A tryptophan sits on a strand of nuclear transport factor 2 from Stramenopiles, and it makes a good landmark for the site we are looking at. Nearby are a helix carrying a lysine and a leucine, and loops bearing a proline, a tyrosine and several acidic side chains. Our binder is a helical miniprotein of 64 residues.

Here is the target: MSAEQVATAFVQHYYTTFDQNRAGLANLYQDVSTMSWEGTMLTGQQAIVQKLSLLPQVLHEYPTVDVQPSTSPNAILIFVQGKLKIEDNNPIQFTQVFQLVAHQQGAYYIHNDVFRLQYG

And here is the starting design: SELTEEEQESQFQELKKILHILVRQEPSRRQIRRMRRRMERVVRGNRRLEREADELFREVERQQ

Predicted starting complex, target first:
């Protein structure tokens, strides 16, 4: 699969799972994974999953995706822009960056995750 | 299971950040009550954080 095909499938899966069954995202993160969430750095699967569980209901809308290969042949950089609603409030623009790294056997995990809301 | 004081502090700070995001979006009273209950569960048994949570929600509710 091309990096673009991987990124498209990943983004669809990530936000669908985030919005419908957020606990299902746990398998995408590992102990080496890091997340920067609105400026707060979290390290490891457990801390990241705990953070996601604290968030209220979210609906992601219309993500736009840019994809680049990383410096490693096993890694893909994904840049996402879109809007999200927190509990049916007005949409807020967001930006999120993922670096996906291939496992042995070709599955990907999230090594880096950077998330920002963008207020008007 | 019981949170350590360190875990309580960490989760309190995360929920506080989420609350401030929510407040900027003109939340309903129901949304604020849900967040209050969530925060109260996290800080339960920690008197300092309980006081901080109460003060925080008094301020939030005054601004509604």
């Amino acid at each position: 699969m091309s990096a673009e095909q991987v990124a498209t499938a990943f983004v669809q899966h990530y936000y669908t799972t985030f919005d419908q069954n957020r606990a299902g995202l746990a398998n995408l993160y590992q102990d080496v994974s890091t997340m920067s969430w609105e400026g707060t750095m979290l390290t490891g699967q457990q801390a990241i999953v705990q953070k996601l569980s604290l968030l209220p209901q979210v609906l992601h809308e219309y993500p736009t995706v840019d994809v680049q290969p990383s410096t490693s042949p096993n890694a893909i950089l994904i840049f996402v822009q879109g809007k999200l609603k927190i509990e049916d409030n007005n949409p807020i623009q967001f930006t999120q960056v993922f670096q996906l790294v291939a496992h042995q056997q070709g599955a990907y995990y999230i090594h880096n995750d950077v998330f920002r809301l963008q207020y008007g | 299971s019981e949170l350590t004081e360190e875990e309580q502090e960490s989760q309190f700070q995360e929920l506080k950040k989420i609350l401030h995001i929510l407040v900027r979006q003109e939340p309903s009273r129901r949304q604020i009550r849900r967040m209050r209950r969530r925060m109260e569960r996290v800080v339960r048994g920690n008197r300092r954080l309980e006081r901080e949570a109460d003060e925080l929600f008094r301020e939030v509710e005054r601004q509604q």

Nothing here is measured: the structures and the effects on binding are a prediction model's estimates, presumably sensible ones.

The binder meets the target with its first two helices and the loop between them. Each trial makes a substitution in the running best and is compared with it.

We begin in the binder's first helix with I21A, and computed binding goes down. Ile21 rests against the target's Trp37 and Leu117, while the alanine variant cannot be placed reliably. Removing three carbons probably costs hydrophobic contact that this version of the interface needs.

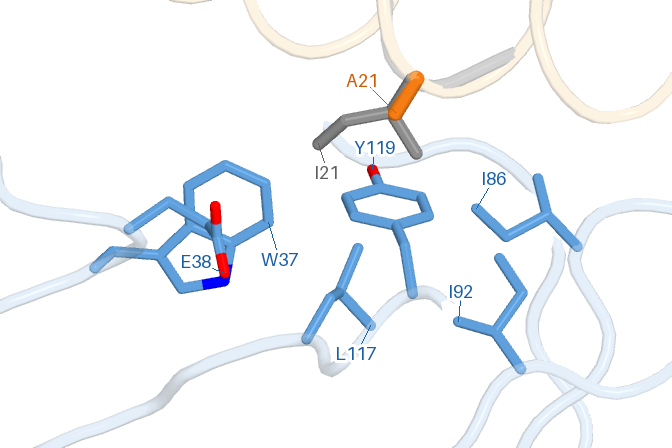
I21A, laid onto the earlier pose near target Trp37 and Leu117, with the old side chain gray, the new one orange and target residues blue. Only one of the repeated predictions is pictured each time, with dashes for its possible hydrogen bonds; only those that persist from model to model count as bonds in the text.

In the second helix, R34Y gives a predicted loss. Arg34 forms a salt bridge with the target's Glu87. Tyrosine has no positive charge to offer that carboxylate, which may be why the variant's position on the target becomes uncertain.

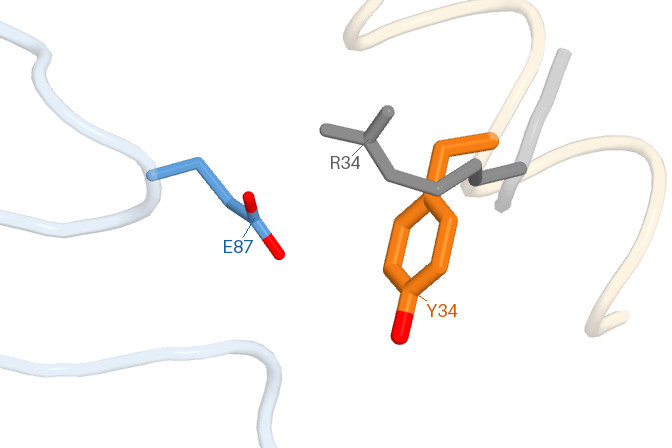
R34Y beside target Glu87.

Next comes L15G, in the first helix, and predicted affinity decreases. Leu15 lies against the target's Leu54, and with glycine no clear binding arrangement emerges. Glycine both removes the side chain and tends to loosen a helix, so either effect could be responsible.

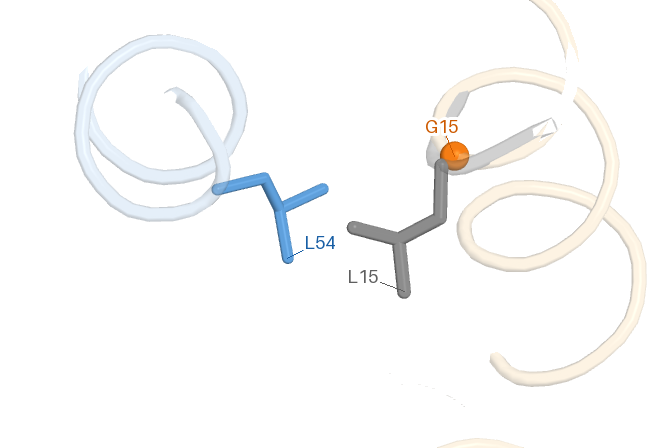
L15G, laid onto the earlier pose beside target Leu54.

Moving to the binder's loop, Q25M is predicted to impair binding. Gln25 touches the target's Asn89 and Ile92, one polar neighbour and one nonpolar. The methionine variant has no dependable pose, so the contacts leave this result unexplained.

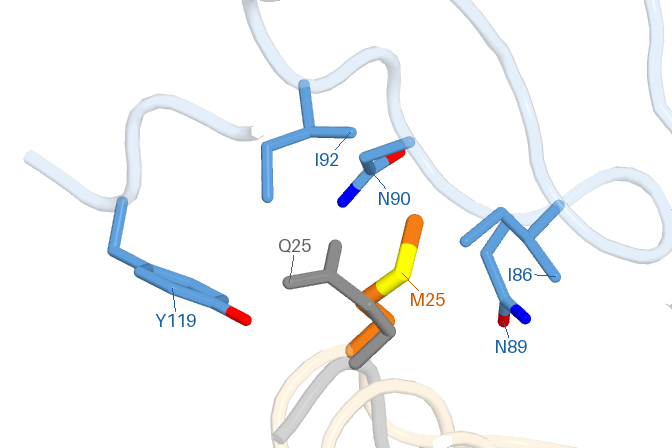
Q25M among target Ile86, Asn89, Ile92 and Tyr119.

With Q11L, early in the first helix, computed binding falls. Gln11 lies across the target's Gln50 and Leu54, and with leucine the placement of the binder is doubtful. Perhaps this spot prefers a side chain with a polar tip. The starting design is still the running best.

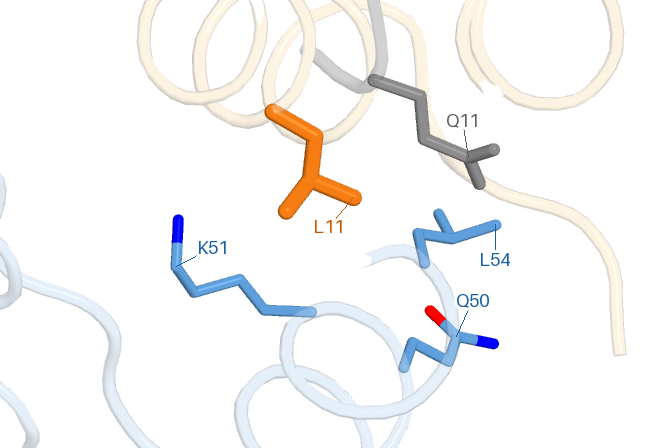
Q11L facing target Gln50, Lys51 and Leu54.

The same exchange in the second helix, Q31L, brings a predicted gain. Gln31 touches the target's Glu87 and hydrogen bonds to its backbone and to Asn89. Leucine gives up both bonds and settles against Pro56, Ile86 and Glu87. Proline and isoleucine offer a nonpolar surface, and covering it seems to be worth more than the bonds.

Contacts shift elsewhere too. For example, the binder's Ile18 trades the target's Pro56 for Lys51, and the binder's Gln25 reaches the target's Tyr119. We carry Q31L forward.

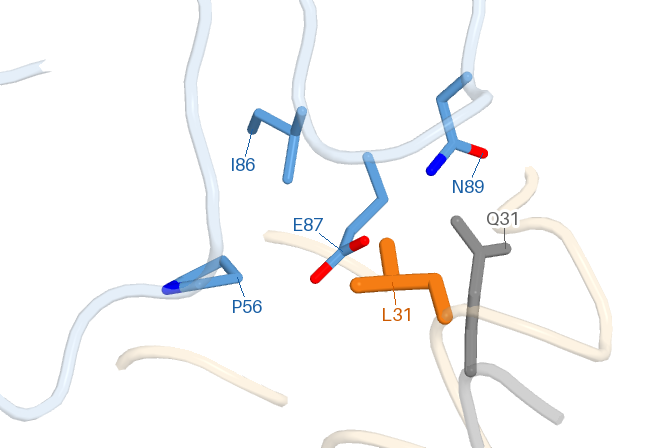
Q31L with target Pro56, Ile86, Glu87 and Asn89.

On that new running best, R24Y lowers predicted affinity. Arg24, at the end of the first helix, only grazes the target's Tyr119, and tyrosine finds no lasting partner. The binder's Arg30 also loses its contact with the target's Asp88, so the cost may be indirect.

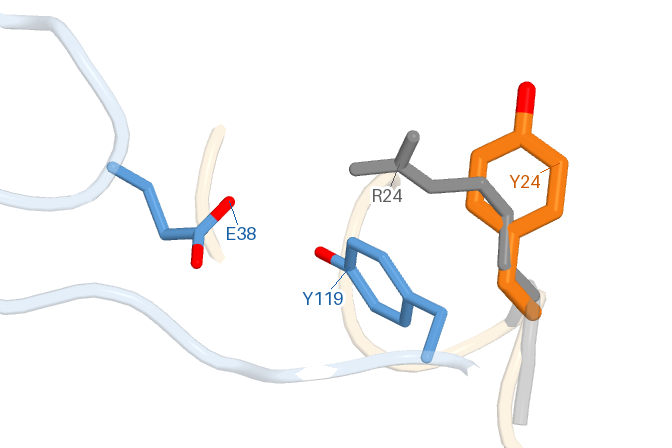
R24Y near target Glu38 and Tyr119.

I18V removes a single carbon in the first helix, and computed binding goes down. Ile18 nestles among the target's Trp37, Lys51, Leu54 and Leu55, whereas valine reaches only Trp37 and Leu55. The likely problem is an underfilled hollow, and a new salt bridge from the binder's Arg30 to the target's Asp88 apparently does not compensate.

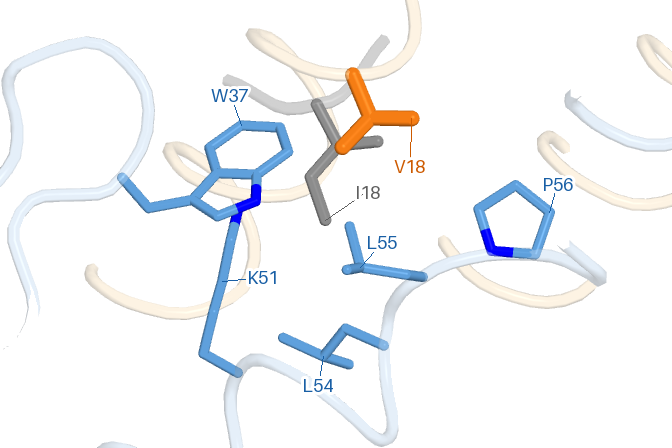
I18V among target Trp37, Lys51, Leu54 and Leu55.

Now we return to I21A, this time with Leu31 in place, and predicted affinity increases. Here Ile21 contacts the target's Trp37 and Glu38, and alanine keeps only Trp37. Further along the helix, the binder's Glu14 and Lys17 gain contacts with the target's Lys51 and Thr40, respectively.

Notice that the same substitution is a predicted loss in the starting design. One reading is that, once Leu31 anchors the second helix, a smaller side chain lets the first sit more snugly. Ala21 joins Leu31 in the running best.

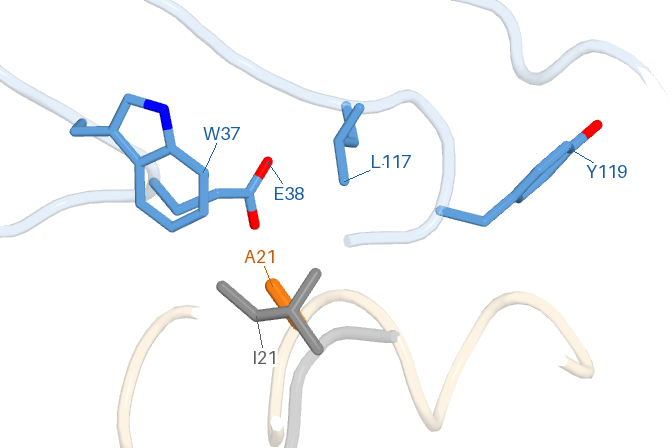
I21A with target Trp37, Glu38, Leu117 and Tyr119.

R24L leaves computed binding about where it is. Arginine's faint contact with the target's Tyr119 gives way to a leucine with no consistent contact. The binder therefore seems not to depend on this arginine, although these contacts do not tell us why leucine is tolerated and tyrosine is not. We keep Arg24.

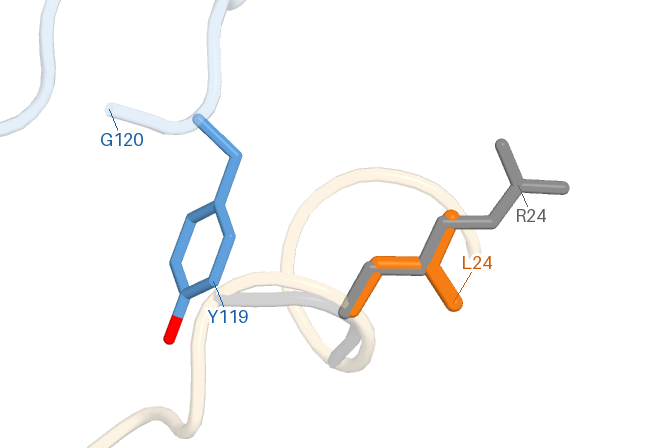
R24L near target Tyr119 and Gly120.

L31K produces a large predicted loss. Leu31 covers the target's Pro56 and Ile86, and with lysine there is no convincing pose. Pressing a charge against that patch would mean stripping away its water, a plausible penalty even with the acidic Glu87 close by.

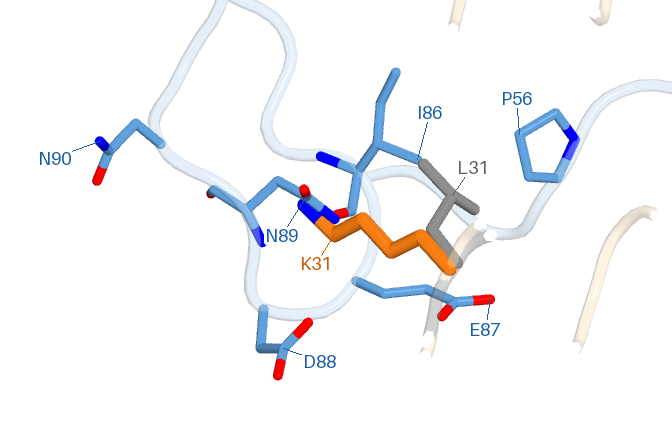
L31K, laid onto the earlier pose near target Pro56, Ile86 and Glu87.

With E14F, in the first helix, predicted affinity is essentially unchanged. Glu14 makes a salt bridge with the target's Lys51, while phenylalanine spreads over Trp37, Thr40, Leu42, Lys51 and Leu54. The binder's Ser10 and Lys17 gain hydrogen bonds, but its Ile18, Ala21 and Leu22 each lose a contact. These changes appear to cancel, so touching more residues need not mean a predicted gain. Glu14 stays.

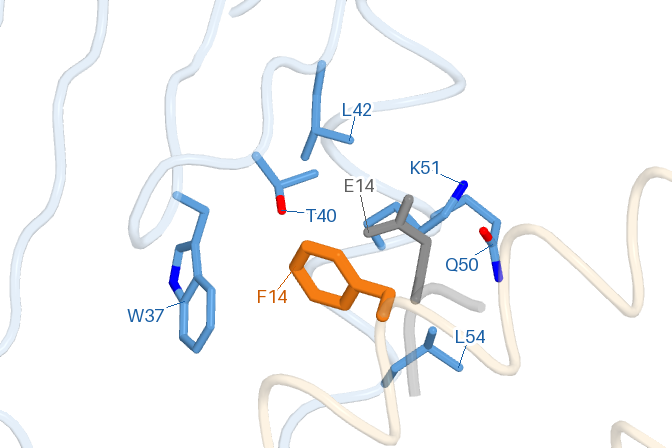
E14F with target Trp37, Thr40, Leu42, Lys51 and Leu54.

I18H sends computed binding sharply down. Isoleucine's fit among the target's Trp37, Lys51, Leu54 and Leu55 is replaced by a complex too uncertain to interpret. A flat, polar ring presumably suits this greasy hollow even less than the shorter valine does.

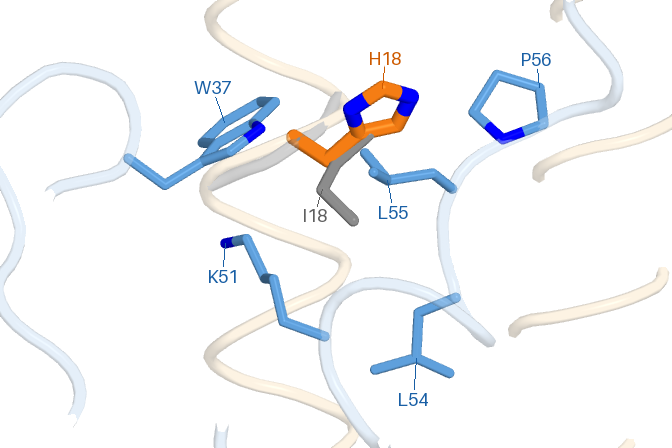
I18H, laid onto the earlier pose among target Trp37, Lys51, Leu54 and Leu55.

In the second helix, R38L is predicted to impair binding severely. Arg38 leans on the target's Leu54 and hydrogen bonds to the backbone of Ser53, while the leucine variant finds no settled position. Backbone carbonyls near the end of a helix are good partners for arginine, and leucine's shorter reach and lack of a side-chain donor probably account for the difference.

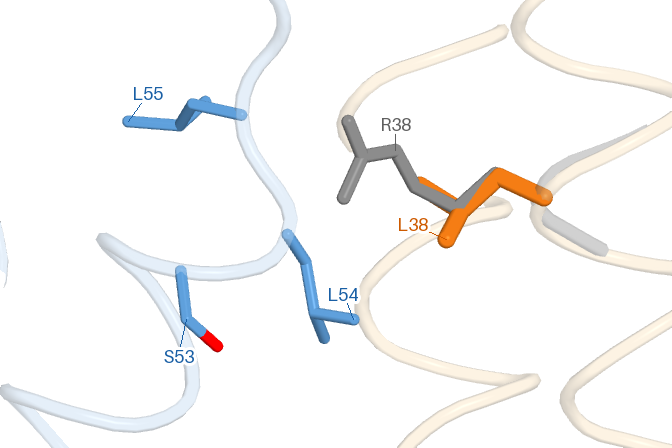
R38L, laid onto the earlier pose beside target Ser53, Leu54 and Leu55.

Q11K makes no appreciable difference to computed binding. Lysine keeps glutamine's contacts with the target's Gln50 and Leu54 but drops a hydrogen bond to Gln50, while the binder's Arg24 gains one to the target's Tyr119. This fits a preference for a long, polar-tipped side chain, though our leucine comparison comes from a different background. The running best keeps Gln11.

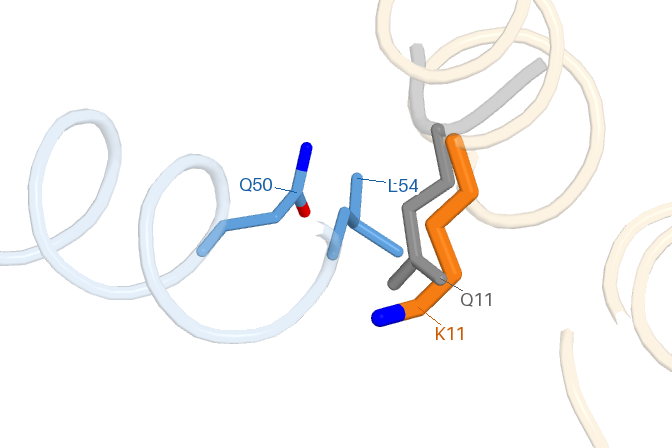
Q11K facing target Gln50 and Leu54.

We revisit Q25M, now alongside Leu31 and Ala21, and the result is a large predicted gain. In this background, Gln25 touches the target's Ile92 and hydrogen bonds to the backbone of Gln118. Methionine instead lies among Ile86, Asn89, Ile92 and Tyr119. The binder's Leu22 also reaches the target's Ile86, and the backbone of its Ala21 hydrogen bonds to the target's Tyr119.

A flexible, nonpolar side chain seems well suited to this largely hydrophobic cleft. Yet it is a predicted loss in the starting design, so its benefit depends on one or both earlier substitutions, and we cannot say which. Met25 is kept.

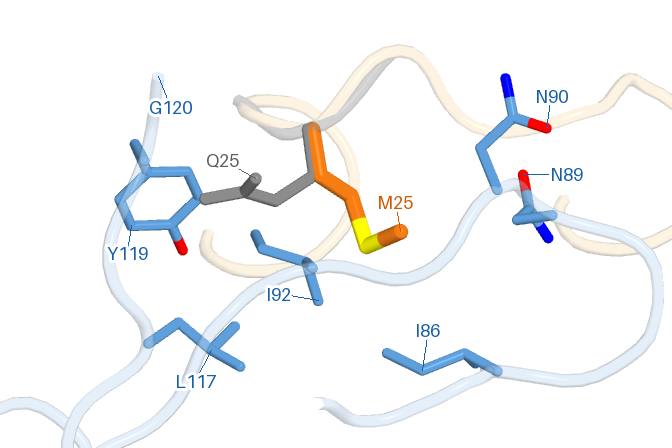
Q25M surrounded by target Ile86, Asn89, Ile92, Leu117 and Tyr119.

The best design overall therefore carries Q31L, I21A and Q25M. Its computed binding is far above that of the start, and its interface is predicted with confidence.

Here is its sequence: SELTEEEQESQFQELKKILHALVRMEPSRRLIRRMRRRMERVVRGNRRLEREADELFREVERQQ

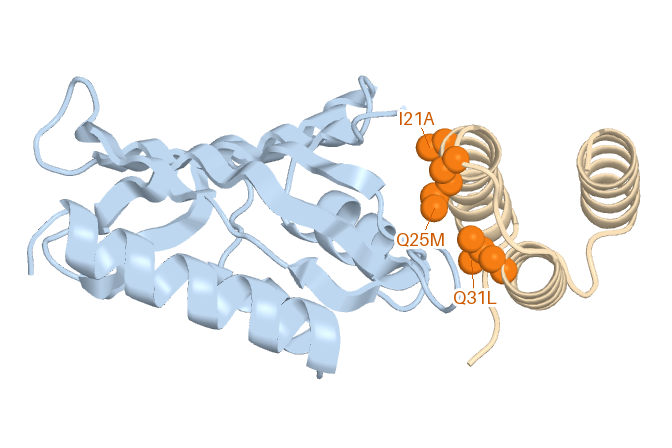
The whole final complex, with the target pale blue, the binder pale orange and the side chains changed by I21A, Q25M and Q31L as orange spheres.

So what does this target want from a binder? The predictions favor a closely fitted nonpolar centre: Ile18 in the hollow by the target's Trp37 and Leu55, Leu15 against its Leu54, and Leu31 over its Pro56 and Ile86. With Leu31 present they favor a small alanine at binder position 21, and with both present, a methionine at 25 reaching toward the target's Ile92 and Tyr119.

Around that centre, they favor keeping the binder's Arg34 for the target's Glu87, and its Arg38 for the backbone around the target's Leu54. Binder position 11 accepts glutamine or lysine, 14 glutamate or phenylalanine, and 24 arginine or leucine.

They argue against a shorter or polar side chain at 18, lysine at 31, glycine at 15, leucine at 11, tyrosine at 24, and hydrophobic replacements for the arginines at 34 and 38. And they suggest judging positions 21 and 25 in context, because the side chain favored there changes with the rest of the interface.